# Reshaping a minibinder against a DUF3168 protein

The starting design is a 63-residue minibinder that meets a DUF3168 domain-containing protein in two ways: its first strand pairs with a target strand, and its second helix rests on the neighboring surface. All structures and outcomes here are computed predictions, not assay measurements.

Target: MELPLRAALIAWLAADPVLASGLNAVVEEAPSSTSLPWLAIASSASTDWSCKTAPGREVRVALELHCRGDRPDTAADLVAAIEARVESLPRTQGPLQVAAIQFLRARAEQRGESRRAILLEYRFRLMAA

Starting binder: DETEEAFDVVYDEETNTVELSYGDESVVVPASDEEALRVAAKRLAPEPPPDAEVLVDRVARRQ

Computed backbone of the complex, before any changes:
Amino acid sequence: MELPLRAALIAWLAADPVLASGLNAVVEEAPSSTSLPWLAIASSASTDWSCKTAPGREVRVALELHCRGDRPDTAADLVAAIEARVESLPRTQGPLQVAAIQFLRARAEQRGESRRAILLEYRFRLMAA
Amino acid sequence: DETEEAFDVVYDEETNTVELSYGDESVVVPASDEEALRVAAKRLAPEPPPDAEVLVDRVARRQ
């Protein structure tokens, strides 16, 4: 369930008009030579979330937005668009049903003088459709 | 690399609280209290930290 979710999430984010126009890349793995800003999956992990009547998985996905440190208003707009798009992920994803999306944590970090990394971590609760 | 400036926001759904951290300081506030969230964030990071304000806005929108 983790791999299909990651692929669906990236495709969904990349299709958002605000993110498509504001980001140079929306990819599953951090690019090596893409101009800022870009968005990638920093990490993911899954655990069992089965209940008495249904099998399920809990998948945590950390998204990482890399942007210029001297453009804080642009970072704010991108974070808002990312959150809105994540929370609007269609709940039916082929054979998967997304039962819940829960914000877990966020972190803003300055890396050097001119770059900021913003991590956004969400928990998805998944069931087979 | 040296960690210079990191603002961390962690939601605890069991207590419905948010832990805000910056440097060596942290504070826990109720997730339902938008004013407390914003006051805590400004106390922890008083510079014009749009990153921190953005993160607080995300948490404050939660129901």

Binder Phe7, Val9 and Tyr11 form backbone hydrogen bonds with target Ala108, Ala106 and Leu104. On the binder's helix, Leu55 lies against that same target strand, and Val59 meets target Phe103. Binder Asp8, Glu13 and Asp51 form salt bridges with target arginines, while Arg58 pairs with target Glu83.

Each variant is made from, and compared with, the best design so far, called the parent sequence. Substitutions are always in the binder.

## Asparagine 13, arginine 55

Loop residue Glu13 pairs with target Arg123, and Leu55 rests on target Ala106, Arg107 and Ala108. What happens with asparagine in place of Glu13 and arginine in place of Leu55?

The modelled interface deteriorates sharply, leaving no reliable pose. Arginine probably fits poorly in a hydrophobic contact beside another positive charge, though removing the salt bridge may contribute.

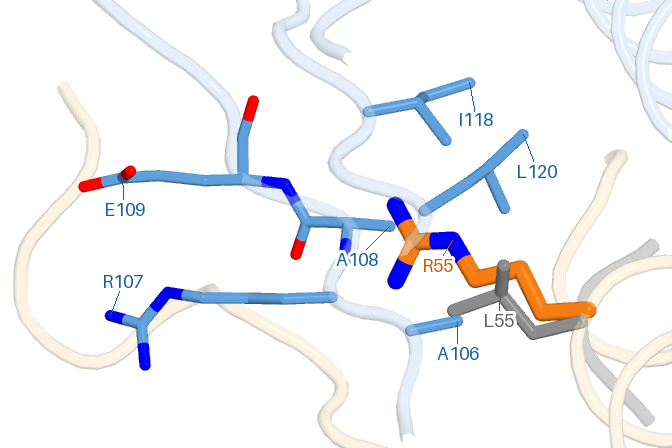
Arginine in place of Leu55 is overlaid on the parent pose near target Ala106, Arg107 and Ala108, with the old side chain gray, the new orange and the target blue. These views use one predicted model apiece and draw its polar contacts as dashes; the text counts only contacts that most of the models share.

## Threonine 10, alanine 13, aspartate 50, asparagine 51

Val10 touches target Arg105 and Pro50 target Pro72, while Glu13 and Asp51 pair with target Arg123 and Arg116. What about threonine in place of Val10, alanine in place of Glu13, aspartate in place of Pro50 and asparagine in place of Asp51?

The modelled interface holds about level, so the parent sequence stays. Thr10 keeps its contact and Ala13 loses the salt bridge. Asp50 takes over the pairing with Arg116, while Asn51 hydrogen-bonds to that arginine and the backbone of target Ala108. Gains and losses may cancel.

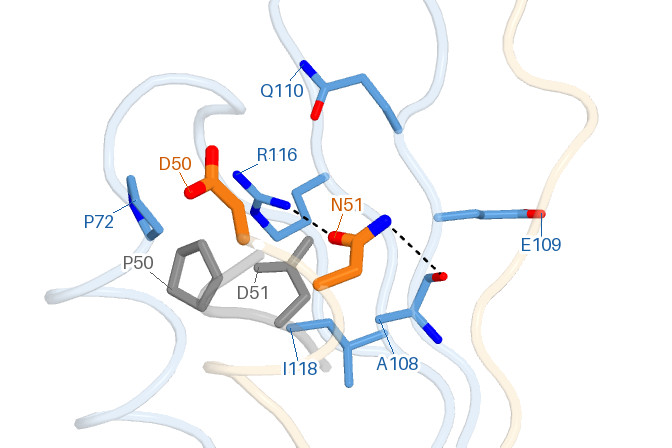
The Asp50 and Asn51 substitutions appear with target Pro72, Ala108 and Arg116.

## Glutamate 8, proline 13

On the strand, Asp8 pairs with target Arg105 and touches Arg107; Glu13 pairs with target Arg123. How do glutamate in place of Asp8 and proline in place of Glu13 fare?

The modelled interface improves, and both carry forward. Glu8 keeps the same partners, Pro13 only grazes Arg123, and Val9 gains packing against target Ala106. A longer acid or a stiffer loop might explain the gain; either way, the Arg123 salt bridge looks dispensable.

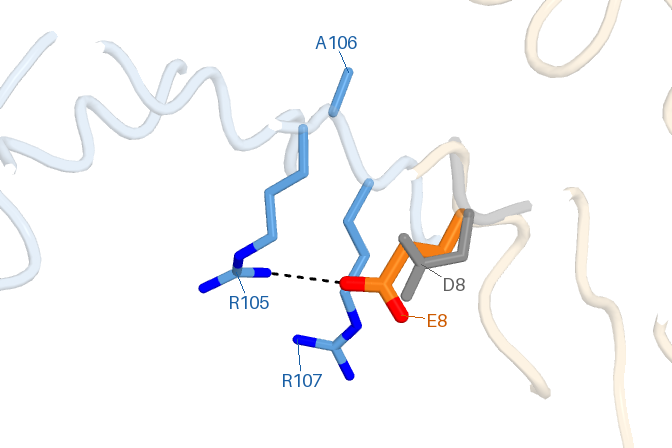
Glutamate in place of Asp8 is shown beside target Arg105 and Arg107.

## Methionine 7, isoleucine 11

Phe7 and Tyr11 both bond to the target backbone, and Tyr11 also leans on target Gln102 and Phe103. What follows from methionine in place of Phe7 and isoleucine in place of Tyr11?

Here the modelled interface deteriorates, and neither is kept. The backbone bonds survive, but Ile11 misses Gln102 and Val9 loses its Ala106 packing, although Glu8 gains a salt bridge to target Arg107. One or both aromatic rings may help seat the strand.

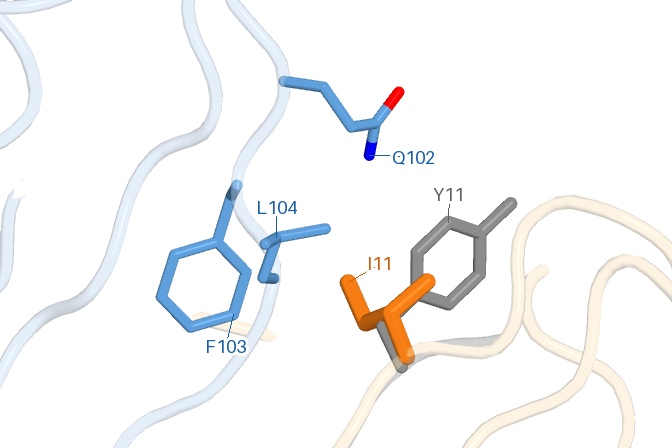
Isoleucine in place of Tyr11 is shown with target Gln102, Phe103 and Leu104.

## Leucine 9, asparagine 51

Val9 sits against target Ala106, while Asp51 touches target Ala108 and pairs with Arg116. Does anything change with leucine in place of Val9 and asparagine in place of Asp51?

The modelled interface is essentially unchanged, and the parent sequence stands. Leu9 shifts its packing to target Phe103. Asn51 trades the salt bridge for a hydrogen bond and touches target Ile118, suggesting that a neutral polar group suffices here.

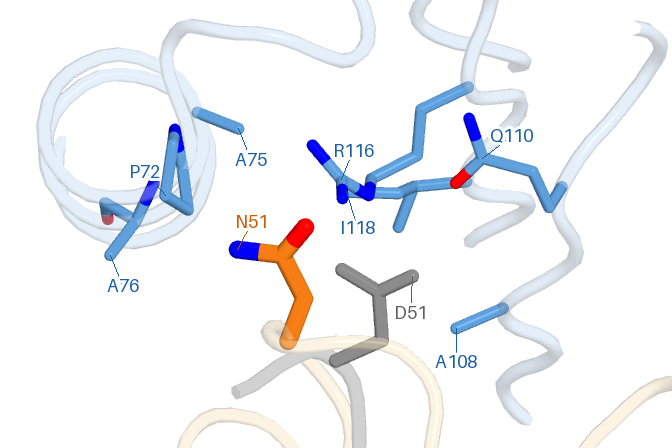
Asparagine in place of Asp51 appears with target Arg116 and Ile118.

## Aspartate 4, glutamate 11

Loop residue Glu4 only brushes target Glu109 and Gln110, whereas Tyr11 lies against target Gln102 and Phe103. What comes of aspartate in place of Glu4 and glutamate in place of Tyr11?

The modelled interface deteriorates greatly, and both are dropped. No dependable pose emerges. Exchanging an aromatic packing surface for a charge seems the likelier cause.

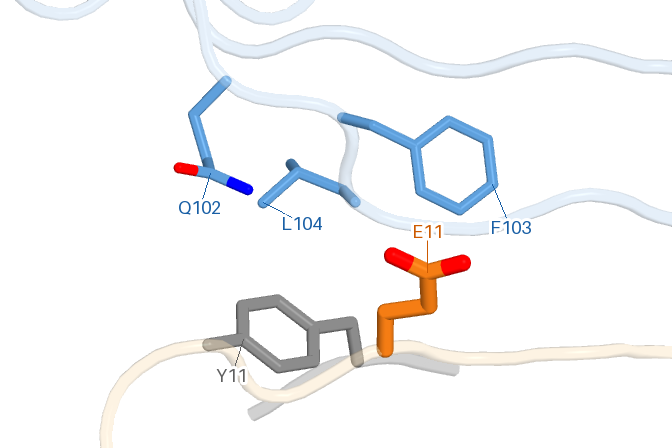
Glutamate in place of Tyr11 is drawn with target Gln102, Phe103 and Leu104.

## Leucine 11, serine 59

Tyr11 on the strand and Val59 on the helix both touch target Phe103. How does the design respond to leucine in place of Tyr11 and serine in place of Val59?

The parent sequence stays, because the modelled interface deteriorates severely. The binder cannot be placed with confidence, perhaps because two smaller side chains, one polar, give Phe103 too little cover.

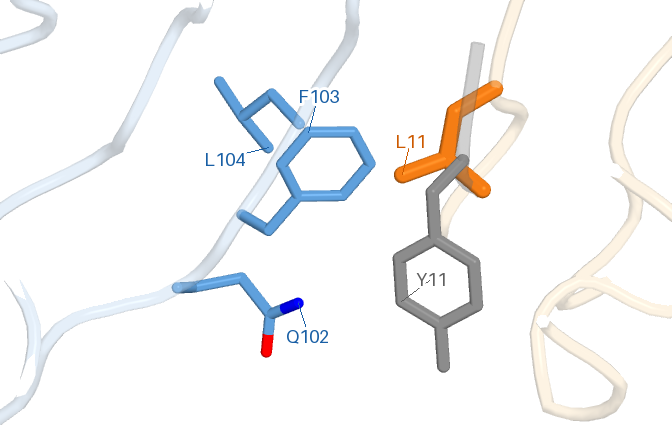
Leucine in place of Tyr11 is overlaid on the parent pose near target Gln102 and Phe103.

## Proline 2, phenylalanine 59

Loop residue Glu2 scarcely reaches target Arg111, and Val59 contacts target Phe103. What do proline in place of Glu2 and phenylalanine in place of Val59 bring?

The modelled interface improves, and both join the parent sequence. Pro2 makes no lasting contact, while Phe59 and now Val9 meet Phe103. Asp51 shifts its packing from target Ala108 to Ala75 and Ala76. Fuller hydrophobic cover of Phe103 is a plausible reason, though Phe59 is not tested alone.

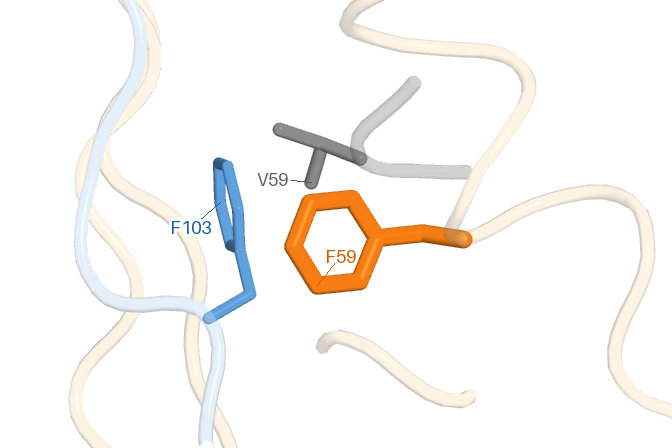
Phenylalanine in place of Val59 is shown beside target Phe103.

## Tryptophan 9, aspartate 55

Val9 touches target Phe103 and Ala106, and Leu55 covers target Ala106 and Arg107. What is the effect of tryptophan in place of Val9 and aspartate in place of Leu55?

The modelled interface deteriorates steeply, and neither survives. The pose shifts: Trp9 now meets target Trp49, Ser50, Cys51 and Met127 and bonds to the backbone of target Lys52, while Asp55 has no stable partner. Added bulk and charge probably make the original site a poor fit.

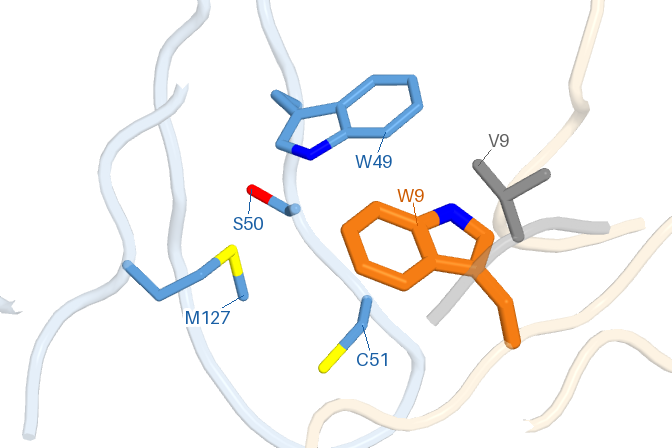
Tryptophan in place of Val9 appears with target Trp49, Ser50, Cys51 and Met127, the old binder overlaid on the new pose.

## Serine 3, leucine 6, phenylalanine 11, proline 59

Thr3 has no regular partner, loop residue Ala6 touches target Arg107 and Glu109, and Tyr11 and Phe59 share target Phe103. What about serine in place of Thr3, leucine in place of Ala6, phenylalanine in place of Tyr11 and proline in place of Phe59?

The modelled interface deteriorates badly, with no trustworthy pose, and all are discarded. Proline lacks the backbone hydrogen-bond donor a helix uses and may distort this one, so the result says little about Phe11.

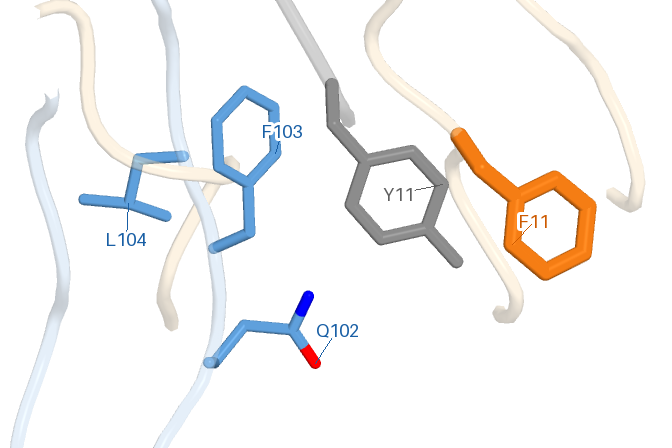
Phenylalanine in place of Tyr11 is overlaid on the parent pose near target Gln102 and Phe103.

## Isoleucine 6, glutamine 7, arginine 8, proline 58

Ala6 and Phe7 lie along the target strand, Glu8 pairs with target Arg105, and Arg58 with target Glu83 and Glu87. What happens with isoleucine in place of Ala6, glutamine in place of Phe7, arginine in place of Glu8 and proline in place of Arg58?

The modelled interface deteriorates drastically, and nothing carries forward. No pose is reliable enough to inspect, but Arg8 may repel the target's arginines, while Pro58 cannot form salt bridges and probably strains the helix.

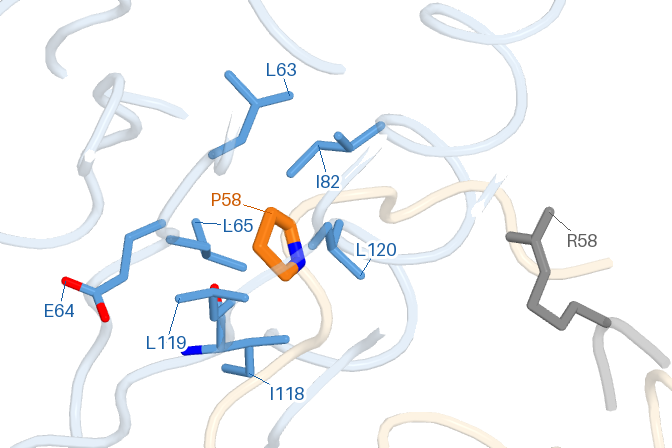
Proline in place of Arg58 is overlaid on the parent pose, with target Leu65, Ile82 and Leu120 among the residues drawn.

## Aspartate 7, methionine 55

Phe7 bonds to the backbone of target Ala108, and Leu55 rests on target Ala106 and Arg107. How do aspartate in place of Phe7 and methionine in place of Leu55 perform?

The modelled interface deteriorates heavily, so both are set aside. The binder's position becomes uncertain. Aspartate is a poor strand former, and flexible methionine may not reproduce leucine's fit; either could be responsible.

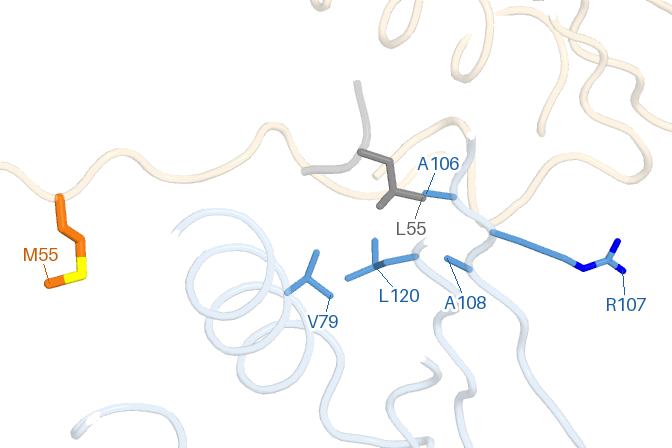
Methionine in place of Leu55 is overlaid on the parent pose near target Ala106, Arg107 and Ala108.

## Leucine 49, aspartate 50

At the start of the helix, Pro49 touches target Pro72 and Arg116, and Pro50 touches target Pro72 and Asp73. What results from leucine in place of Pro49 and aspartate in place of Pro50?

The modelled interface stays much the same, and the parent sequence is retained. Leu49 makes no consistent contact, while Asp50 touches Pro72 without forming a salt bridge. Neither binder proline appears essential.

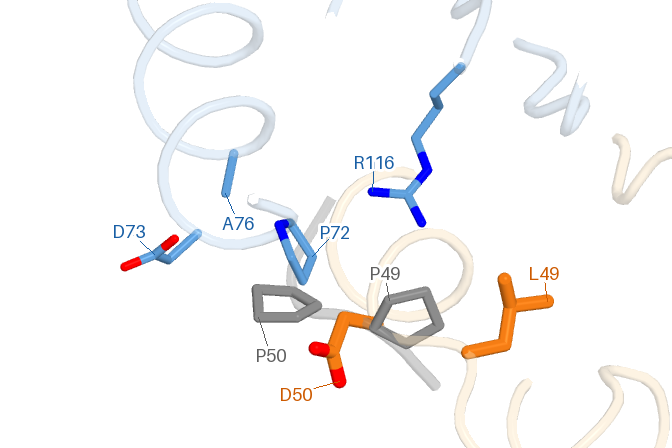
The Leu49 and Asp50 substitutions appear with target Pro72, Asp73 and Arg116.

## Proline 6, asparagine 51, leucine 54, isoleucine 60

Ala6 touches target Arg107 and Glu109. On the helix, Asp51 pairs with target Arg116, Val54 meets target Ala76 and Val79, and Ala60 has no regular partner. What comes of proline in place of Ala6, asparagine in place of Asp51, leucine in place of Val54 and isoleucine in place of Ala60?

The modelled interface improves, and all four are adopted. Pro6 keeps alanine's contacts, Asn51 hydrogen-bonds to Arg116 and touches target Ala108, and Ile60 stays unengaged. Leu54 spans target Ala75, Ala76 and Ile118. Its longer reach may fill the space between target helix and strand, though the credit cannot be divided.

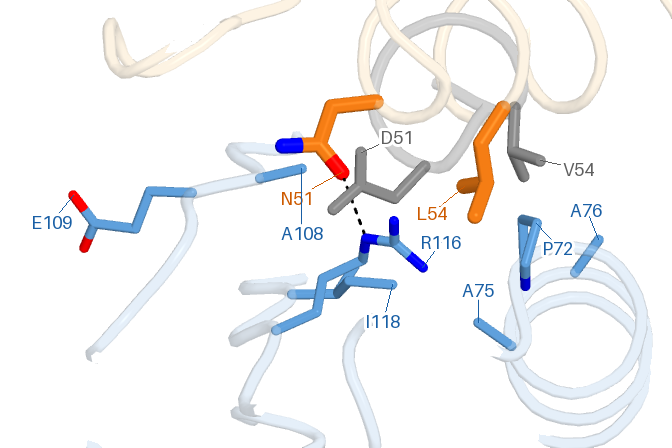
The Asn51 and Leu54 substitutions appear with target Ala75, Ala76, Arg116 and Ile118, the old binder overlaid on the new pose.

## Leucine 9, aspartate 50

Val9 now has only its backbone bond to target Ala106, and Pro50 touches target Pro72. What do leucine in place of Val9 and aspartate in place of Pro50 do in this setting?

Both are kept, as the modelled interface improves. Leu9 reaches target Phe103, Asp50 forms a salt bridge with target Arg116, and Arg62 gains contact with target Glu83, though Tyr11 loses target Gln102. Each substitution appears earlier in variants that change little, so their value may depend on each other or on the surrounding sequence.

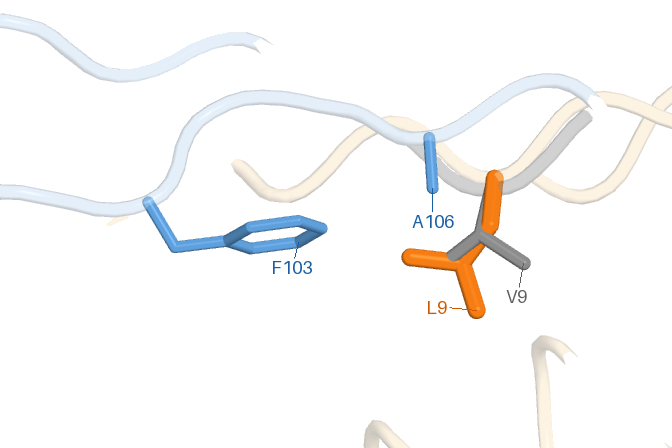
Leucine in place of Val9 is shown with target Phe103 and Ala106.

## Isoleucine 7, tyrosine 9, isoleucine 11, tryptophan 51

Phe7, Leu9 and Tyr11 pair with the target strand, and Asn51 hydrogen-bonds to target Arg116. What follows from isoleucine in place of Phe7, tyrosine in place of Leu9, isoleucine in place of Tyr11 and tryptophan in place of Asn51?

The modelled interface deteriorates sharply, and the parent sequence stands. Strand pairing persists and Trp51 packs broadly, but the hydrogen bond and Asp50's salt bridge to Arg116 disappear, and Leu54 loses target Ile118. Tryptophan may crowd its neighbors, and the strand substitutions may add to the cost.

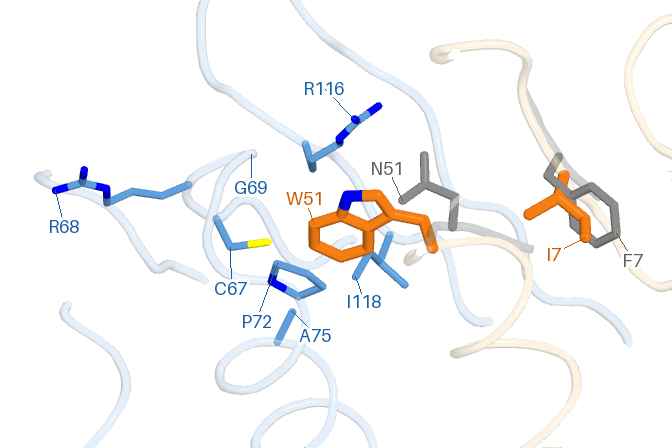
The Trp51 and Ile7 substitutions appear with target Pro72, Ala75, Arg116 and Ile118.

## Leucine 6, lysine 8, isoleucine 9, serine 55

Pro6 touches target Arg107 and Glu109, Glu8 pairs with target Arg105, Leu9 meets target Phe103, and Leu55 covers target Ala106 through Ala108. What about leucine in place of Pro6, lysine in place of Glu8, isoleucine in place of Leu9 and serine in place of Leu55?

The modelled interface deteriorates severely, and none is retained. No convincing pose remains. Lysine probably repels Arg105, and serine is likely too small and polar to supply leucine's packing.

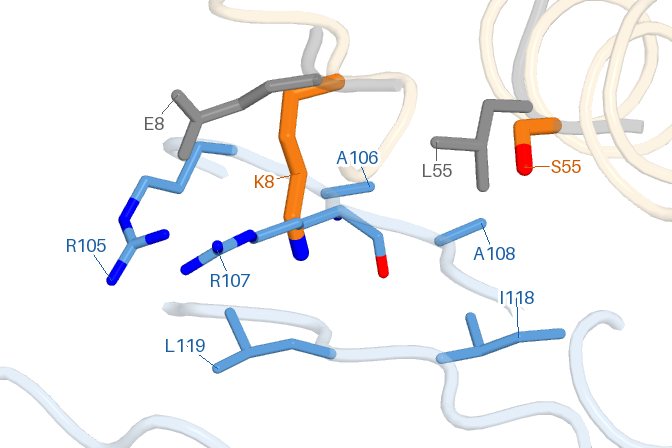
The Ser55 and Lys8 substitutions are overlaid on the parent pose near target Arg105, Ala106 and Arg107.

## The resulting design

The best design is the variant that adds Leu9 and Asp50. It inherits Pro2, Pro6, Glu8, Pro13, Asn51, Leu54, Phe59 and Ile60. Its modelled interface improves greatly over the start and is predicted with confidence.

Final binder: DPTEEPFELVYDPETNTVELSYGDESVVVPASDEEALRVAAKRLAPEPPDNAELLVDRFIRRQ

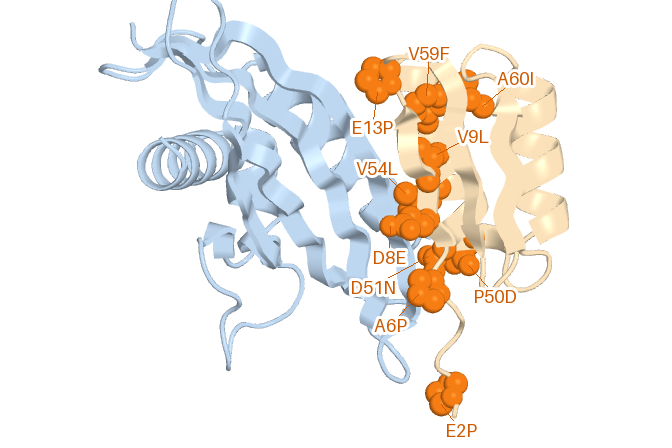
The whole complex shows the target in pale blue, the binder in pale orange and side chains that differ from the start as orange spheres.

## What this target wants from a binder

The predictions favor a strand that pairs with the target backbone through binder positions 7, 9 and 11, with an acid at 8 facing target Arg105. They favor hydrophobic cover for target Phe103 from Leu9, Tyr11 and Phe59, with Leu54 reaching target Ile118 and Leu55 lying across the target strand. Polar partners complete the site: Asp50 and Asn51 share target Arg116, while Arg58 and Arg62 face the target's acidic patch at Glu83 and Glu87.

Every variant replacing Phe7, Tyr11 or Leu55 deteriorates, although always alongside other substitutions, whereas positions 13, 49 and 50 look tolerant. With that caveat, the predictions favor keeping Phe7, Tyr11 and Leu55, and avoiding positive charge at 8, large aromatics at 9 or 51, and proline within the helix at 58 or 59.